Student: The target is a DUF4237 domain-containing protein from Bacilli, possibly just one domain of it.

Target sequence: MKIGSKLFPKAVTKRAKGFEYLDNQLGSIKNKVKVNKYESAETVNAWWKKQGYEHPPYTPKTVVQEIKLLEETKFVRVYDGVDSGLYGGWVMRVEDIKGLTPLQIKEKFALPQLPKYIGEVTLPKGSTIRAGEVNPIFGSKGGGFQFDMMQQKIGEFKEIGKIIDWSGE

Starting minibinder, 76 residues: QPLTYDELFNRAVEAAFEGDFARVADYLANERMEATSSFLSFYEFLSPEERRVLVRELRERSPRARYWREQLRGYQ

Predicted complex (target, then binder):
């Protein structure tokens, strides 16, 4: 179902193909969010550099979507238990990793280490986060659609277990 | 007060979603707007007809028409 708002003119809302592409990137959550603004990868990567991050997290070609969650939303997070842990500011959707091996996840999301564990991250209604395509660094294939919590201390984190034991629920 | 690149980028994308390519061209004509990889990628996601309309509108915005013609040449 396509969603549109009309202010002027009152006749018909038309959508460009670019909107369809970006809306489709939101996938399962597209009806659960409001897009606050669109940002270039250059702008968001510069923001992260100012925060002290050495590697730009978004691929240069992605359009980054700043979104507000209209309802409580569950994400997942993967980590290795050594250099990364349950708590962190980067999450993904279940459907983007379900059925993938740890190596496939590492390659898709350009993770610096092979993930071993998975956790559930529940973000409250009204949370503002960013979403966009990962920068294919660390020799990774890339292509993952990542969500970044903009260094906010938000959400409830719950251990699930090892990725290899996880059923995708 | 002058719009920043970030504001121009956002407004151009929003205007394109509304199908208002005259307004998209107005934002792109601003001297602070640049043909970043993200914008060029977004441009490629437009339909060929939408791209043609935008290019036509940009030709009417003289100070920047040459810049955008050059930047968009490889993305038809």
């Amino acid at each position: 179902m396509k969603i549109g708002s009309k202010l002027f003119p009152k006749a018909v809302t038309k959508r460009a193909k670019g909107f369809e592409y970006l809306d489709n990137q939101l996938g399962s959550i597209k009806n659960k969010v409001k897009v606050n603004k669109y940002e270039s990868a250059e702008t968001v990567n510069a923001w992260w550099k100012k925060q002290g991050y050495e590697h730009p997290p978004y691929t240069p070609k992605t359009v980054v979507q700043e979104i507000k969650l209209l309802e409580e939303t569950k994400f997942v997070r993967v980590y290795d238990g050594v250099d990364s842990g349950l708590y962190g500011g980067w999450v993904m959707r279940v459907e983007d990793i379900k059925g993938l091996t740890p190596l496939q996840i590492k390659e898709k999301f350009a993770l610096p280490q092979l993930p071993k564990y998975i956790g559930e991250v529940t973000l409250p209604k009204g949370s503002t986060i960013r979403a966009g395509e990962v920068n294919p660094i660390f020799g990774s294939k890339g292509g993952g659609f990542q969500f970044d919590m903009m260094q906010q201390k938000i959400g409830e984190f719950k251990e699930i277990g090892k990725i290899i034991d996880w059923s995708g629920e | 007060q002058p719009l920043t690149y970030d504001e121009l980028f956002n407004r151009a994308v929003e205007a394109a979603f509304e199908g208002d390519f005259a307004r998209v061209a107005d934002y792109l004509a601003n001297e602070r707007m640049e043909a970043t990889s993200s914008f060029l990628s977004f441009y490629e996601f437009l339909s060929p007809e939408e791209r043609r309309v935008l290019v036509r509108e940009l030709r009417e915005r003289s100070p920047r028409a040459r810049y955008w013609r050059e930047q968009l040449r490889g993305y038809q």

How does this design sit on the target?

Tutor: The prediction finds no reliable placement for it, so we begin without contacts to reason from. All structures and outcomes here are computed, and none has been confirmed by experiment. Each variant makes replacements in the binder and is compared with the working design, the best one so far.

Student: What happens with F45V/L46E, in helix 3 and the adjoining loop?

Tutor: It underperforms in silico. The pair shrinks an aromatic side chain and turns a hydrophobic one acidic. Neither design settles on the target, so contacts cannot explain the difference.

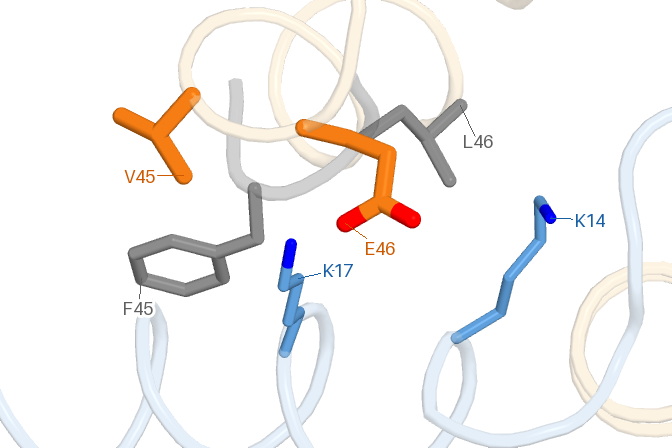
F45V/L46E near target K14 and K17, with the old binder laid onto the new pose; old side chains are gray, new ones orange and target residues blue. These views use one predicted model apiece and draw its polar contacts as dashes; the discussion ignores those that don't recur across predictions.

Student: And V13H, in helix 1?

Tutor: The modelled interaction gets weaker. A small hydrophobic side chain becomes a larger, polar ring, but the placement is uncertain both before and after.

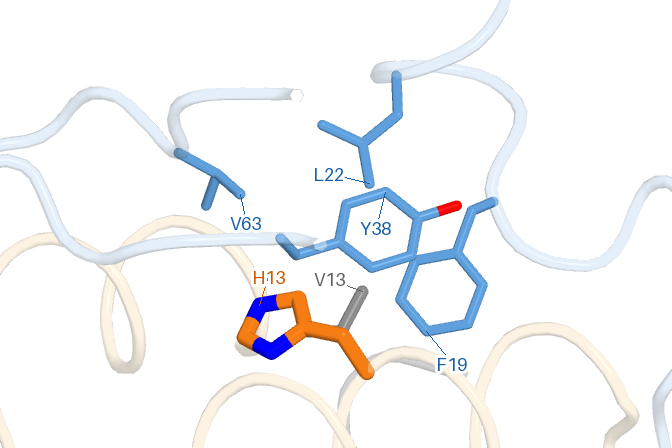
V13H with target F19, L22, Y38 and V63.

Student: What about D6N/S41D, in helices 1 and 3?

Tutor: That variant is predicted to bind more weakly. It removes a negative charge from one helix and adds one to the other. There is still no dependable pose, and the two effects cannot be separated.

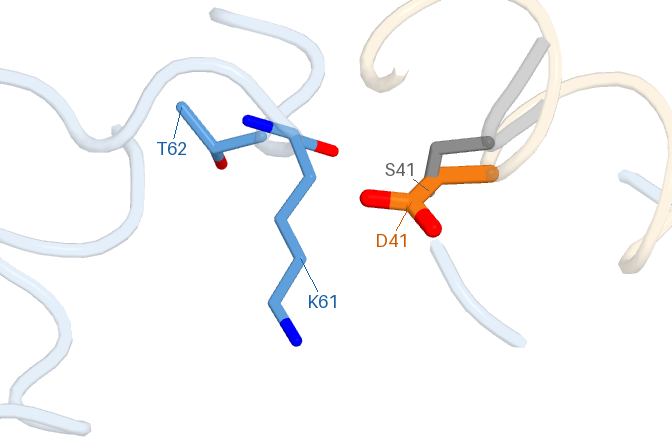
S41D with target K61 and T62.

Student: How does S38E, in helix 3, fare?

Tutor: It underperforms in silico, so the starting sequence remains the working design. A short hydroxyl side chain gives way to a long acidic one, with no trustworthy contacts to interpret.

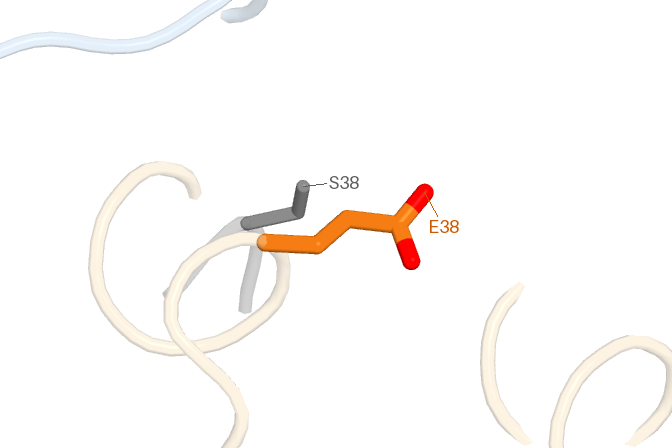
S38E, with the old binder laid onto the new pose and no target residue near enough to draw.

Student: What does E34R/E50D do, in a loop and helix 4?

Tutor: The modelled interaction gets stronger, and both replacements enter the working design. The binder now takes a definite position, with R34 forming a salt bridge to target E42 and D50 just grazing target A16 and K17. Swapping an acid for a base opposite a target acid is a plausible cause, although neither replacement is tested alone.

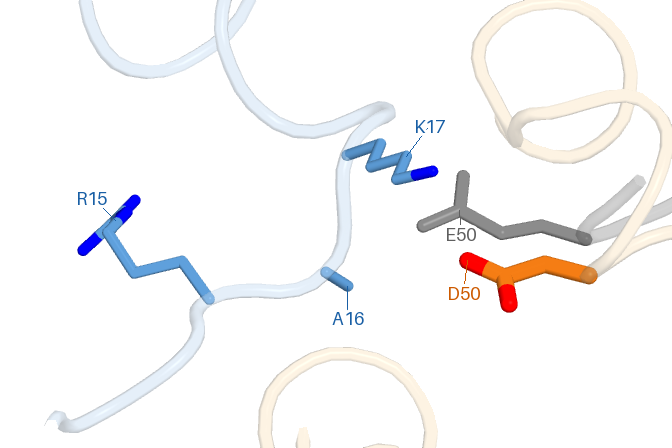
E50D with target R15, A16 and K17.

Student: What about F45S, in helix 3?

Tutor: It outperforms the working design in silico and is kept. Binder F45 rested against target G18 and Y21, with a hydrogen bond between its backbone and that of G18. Serine retains only the contact with Y21. Elsewhere, binder F42 gains packing against target L22, and binder E49 gains a salt bridge to target K14. Removing the ring may let neighbouring parts seat better, so a local loss can accompany an overall gain.

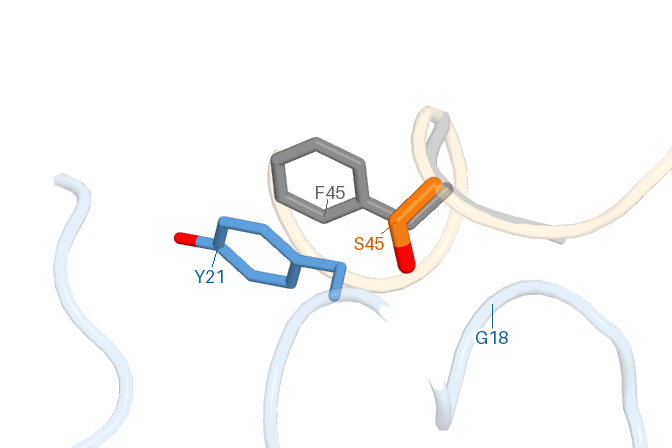
F45S with target G18 and Y21.

Student: And F17L/Q71K, in helices 1 and 5?

Tutor: This variant is predicted to bind far more tightly, and both replacements carry forward. Binder F17 lay against target R15 and F19. Leucine instead nestles among target F19, L22 and Y38, and makes a backbone hydrogen bond to the backbone of target A16. The salt bridge from binder E49 to target K14 disappears. Binder position 71 has no persistent contact either way, so I suspect the leucine's fit in that hydrophobic patch matters most, though the pair does not isolate it.

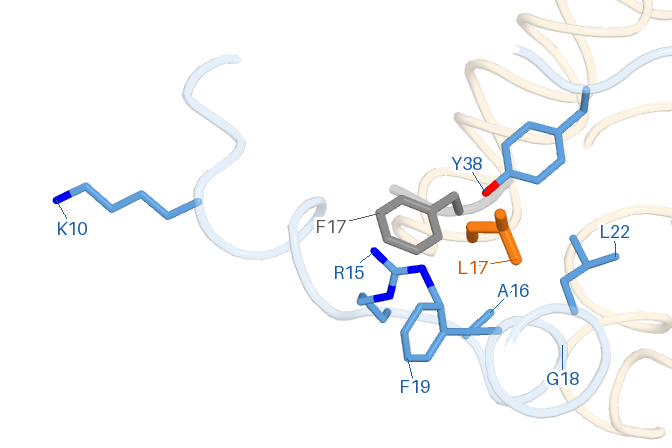
F17L with target R15, A16, F19, L22 and Y38.

Student: How does N10S/L17A, both in helix 1, compare?

Tutor: The modelled interaction gets much weaker. Serine preserves binder N10's hydrogen bond to the backbone of target Y38 but loses its packing against target K37. Alanine reaches only target F19, giving up L22, Y38 and the backbone bond to A16. The binder also shifts, bringing its F42 against target G18. The shorter side chains probably leave the surface underfilled.

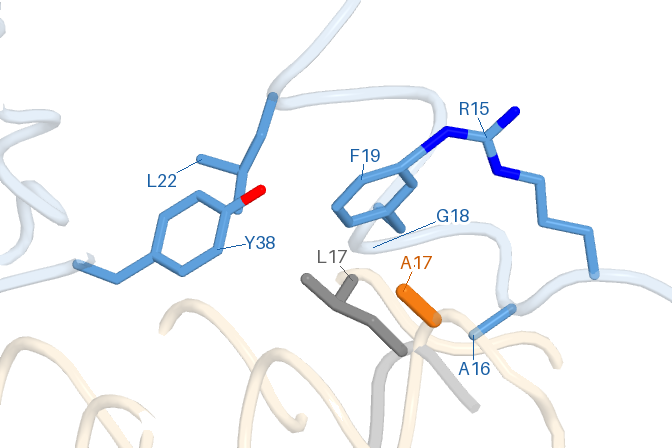
L17A with target A16, F19, L22 and Y38.

Student: What comes of N10W/D50Y, in helices 1 and 4?

Tutor: It underperforms by a wide margin in silico. Tryptophan lies against target K37 and Y38 but lacks the asparagine's hydrogen bond to the Y38 backbone. Binder D50 only brushed target K17, and tyrosine merely skims target P9, A16 and K17. The lost hydrogen bond may contribute, as may the added bulk at either position.

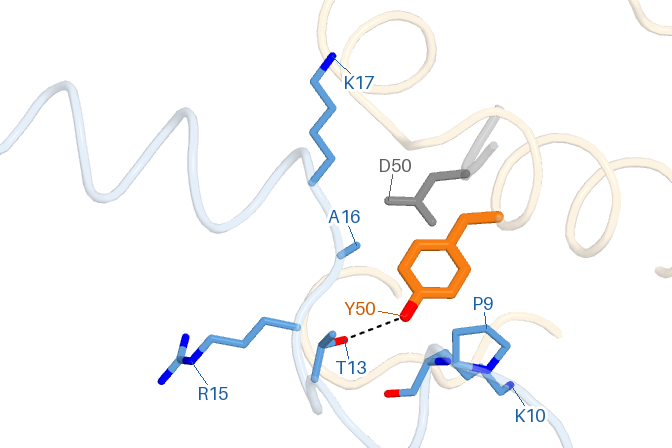
D50Y with target P9, A16 and K17.

Student: And Y5D/D20E, in helix 1 and a loop?

Tutor: Predicted binding is weaker. Binder Y5 leaned on target S40, whereas aspartate finds no lasting partner. Binder T36 picks up contact with S40, apparently without making up the difference. Since binder position 20 holds no stable contact in either form, losing the ring is the likelier cause.

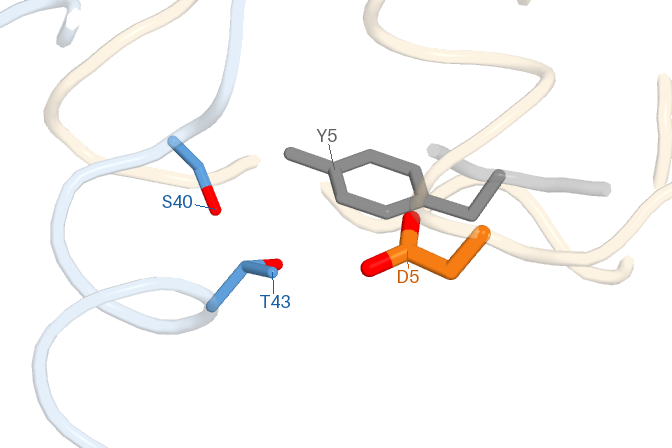
Y5D with target S40 and T43.

Student: What does F9K do in helix 1?

Tutor: The modelled interaction becomes far weaker. Binder F9 spreads across target Y38, E39, S40 and V63, and with lysine the binder can no longer be placed reliably. I infer that this spot needs a broad nonpolar surface, which a flexible, charged chain cannot supply even with target E39 nearby.

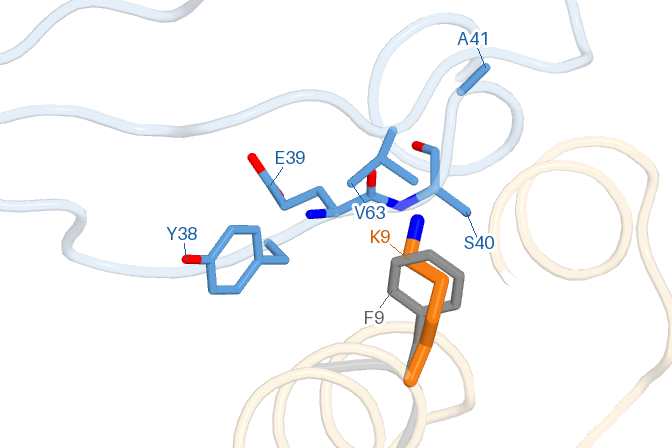
F9K, laid onto the earlier design's pose, with target Y38, E39, S40 and V63.

Student: How about S38D, in helix 3?

Tutor: It is predicted to bind much more weakly. Binder S38 sits against target S40 and hydrogen-bonds to the backbone of target A41, P60 and T62, while its own backbone also bonds to that of P60. With aspartate, the pose becomes uncertain. Serine's hydroxyl can both donate and accept hydrogen bonds, whereas a carboxylate is larger and only accepts, which probably suits this niche poorly.

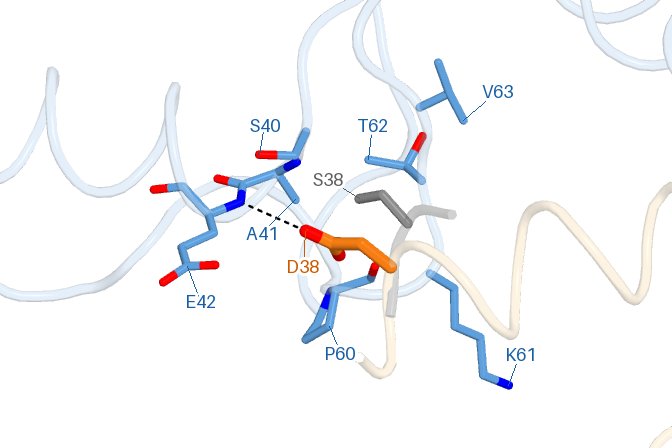
S38D with target S40, A41, P60 and T62.

Student: And S37E, next door in the same helix?

Tutor: That variant outperforms in silico and becomes the working design. Glutamate lies against target P60 and K61, just as serine did, while binder F42 trades target L22 for G18. A negative charge near target K61 may be favorable, but no salt bridge appears, so the contacts do not settle the reason.

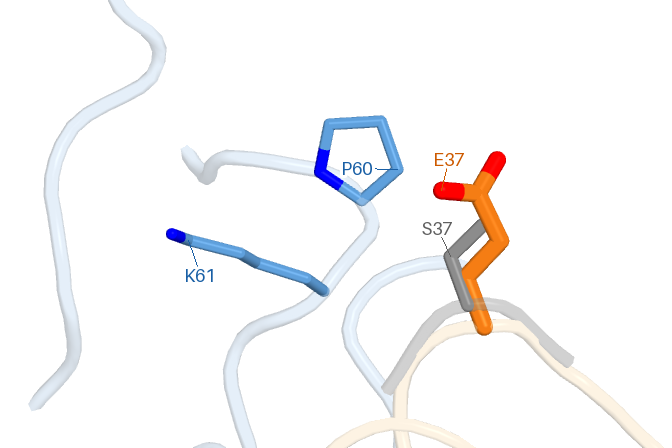
S37E with target P60 and K61.

Student: What happens with L17Y, in helix 1?

Tutor: The modelled interaction weakens. Tyrosine hydrogen-bonds to target R15 and rests against R15 and F19, but gives up leucine's contacts with target L22 and Y38. That resembles the original phenylalanine, suggesting that an aromatic ring here fits the hydrophobic patch less well, even with an added hydrogen bond.

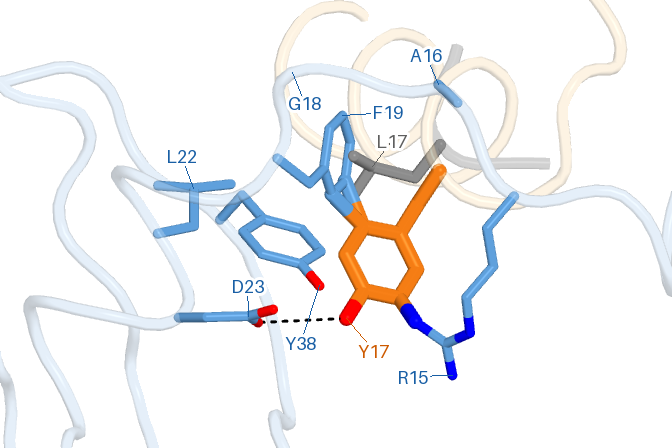
L17Y with target R15, F19, L22 and Y38.

Student: What about S41A, in helix 3?

Tutor: It underperforms in silico. Alanine still touches target K61 but cannot make serine's hydrogen bond to that residue's backbone, and binder F42 loses contact with target G18. Because only the hydroxyl is removed, this points to a useful role for that bond.

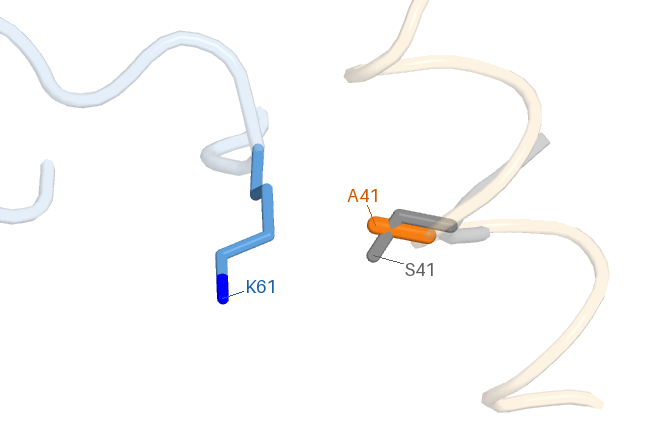
S41A with target K61.

Student: And S41E, at the same position?

Tutor: Predicted binding is far weaker. Where serine held the backbone of target K61, glutamate leaves the binder without a credible placement. Like alanine, it lacks the hydroxyl, and it probably adds more bulk and charge than the site accepts. A nearby lysine does not guarantee that an acid will help.

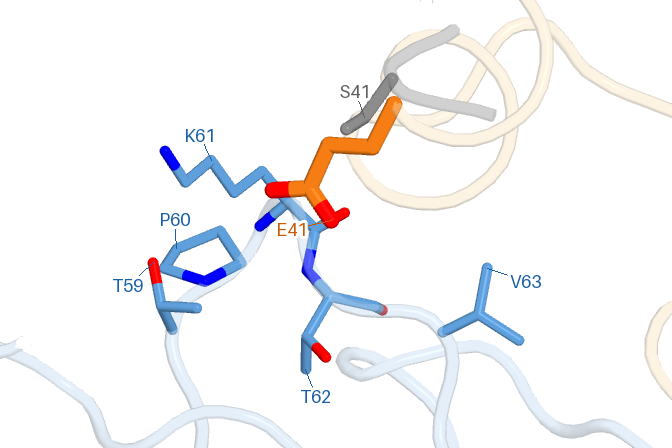
S41E, laid onto the earlier design's pose, with target P60, K61 and T62.

Student: How does S38D fare now that the working design carries E37?

Tutor: Once again, the modelled interaction is much weaker. No well-defined pose replaces the one in which serine bonds to the backbone of target A41, P60 and T62. The preference for serine over aspartate holds with either neighbour.

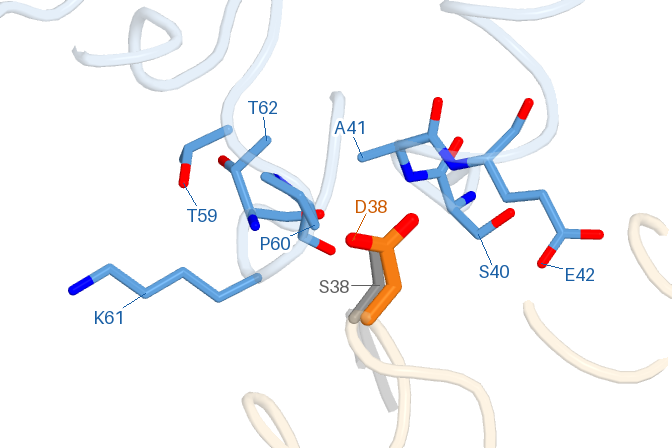
S38D, laid onto the earlier design's pose, with target S40, A41, P60 and T62.

Student: What does V13W/L17I do, both in helix 1?

Tutor: It underperforms heavily in silico. Binder V13 touched only target Y38, and tryptophan extends to target L22 and V63 as well. Isoleucine, however, keeps only Y38 from leucine's patch. Binder F42 gains target F19, but binder Y5 and S38 both lose target S40, including Y5's hydrogen bond. The large ring may displace its neighbours, or isoleucine's different branching may fit poorly; this variant cannot distinguish the two.

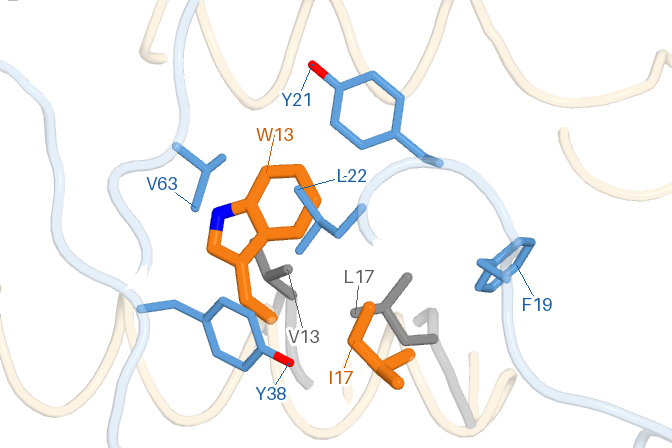
V13W/L17I, with the old binder laid onto the new pose, near target F19, L22, Y38 and V63.

Student: Which design comes out best overall?

Tutor: The one carrying F17L/E34R/S37E/F45S/E50D/Q71K. It is predicted to bind far more tightly than the start, with a confidently modelled interface.

Its sequence: QPLTYDELFNRAVEAALEGDFARVADYLANERMRATESFLSFYESLSPEDRRVLVRELRERSPRARYWREKLRGYQ

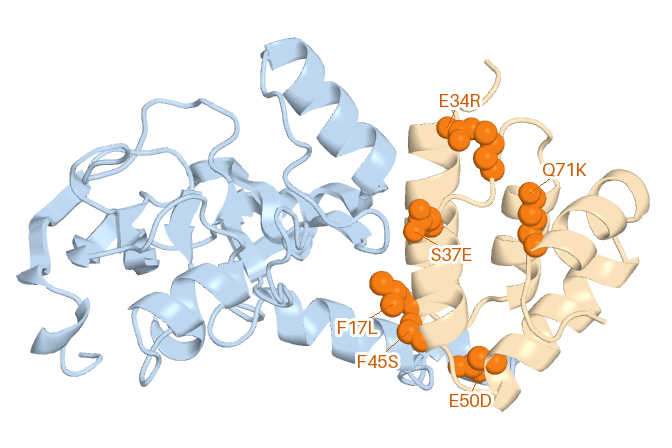
The whole final complex, with the target pale blue, the binder pale orange and side chains that differ from the start as orange spheres.

Student: So what does this target want from a binder?

Tutor: The predictions favor an interface carried by binder helices 1 and 3. Helix 1 supplies nonpolar packing around target Y38: an aromatic F9, a compact V13, and an L17 that also reaches target F19 and L22. Around these, binder Y5, D6 and N10 hydrogen-bond to target S40, T43 and the Y38 backbone, respectively.

On helix 3, they favor small hydroxyl side chains at binder S38 and S41, which bond to the backbone of the target's P60 to T62 loop. Glutamate is preferred to serine at binder position 37, and serine to phenylalanine at 45. Just before that helix, binder R34 offers a positive charge to target E42.

The predictions argue against acids at binder positions 38 and 41, lysine at 9, tyrosine at 17 and removal of the hydroxyl at 41. Less certainly, because those replacements come in pairs, they also discourage losing the ring at 5, placing tryptophan at 10 or 13, and shortening or rebranching the leucine at 17.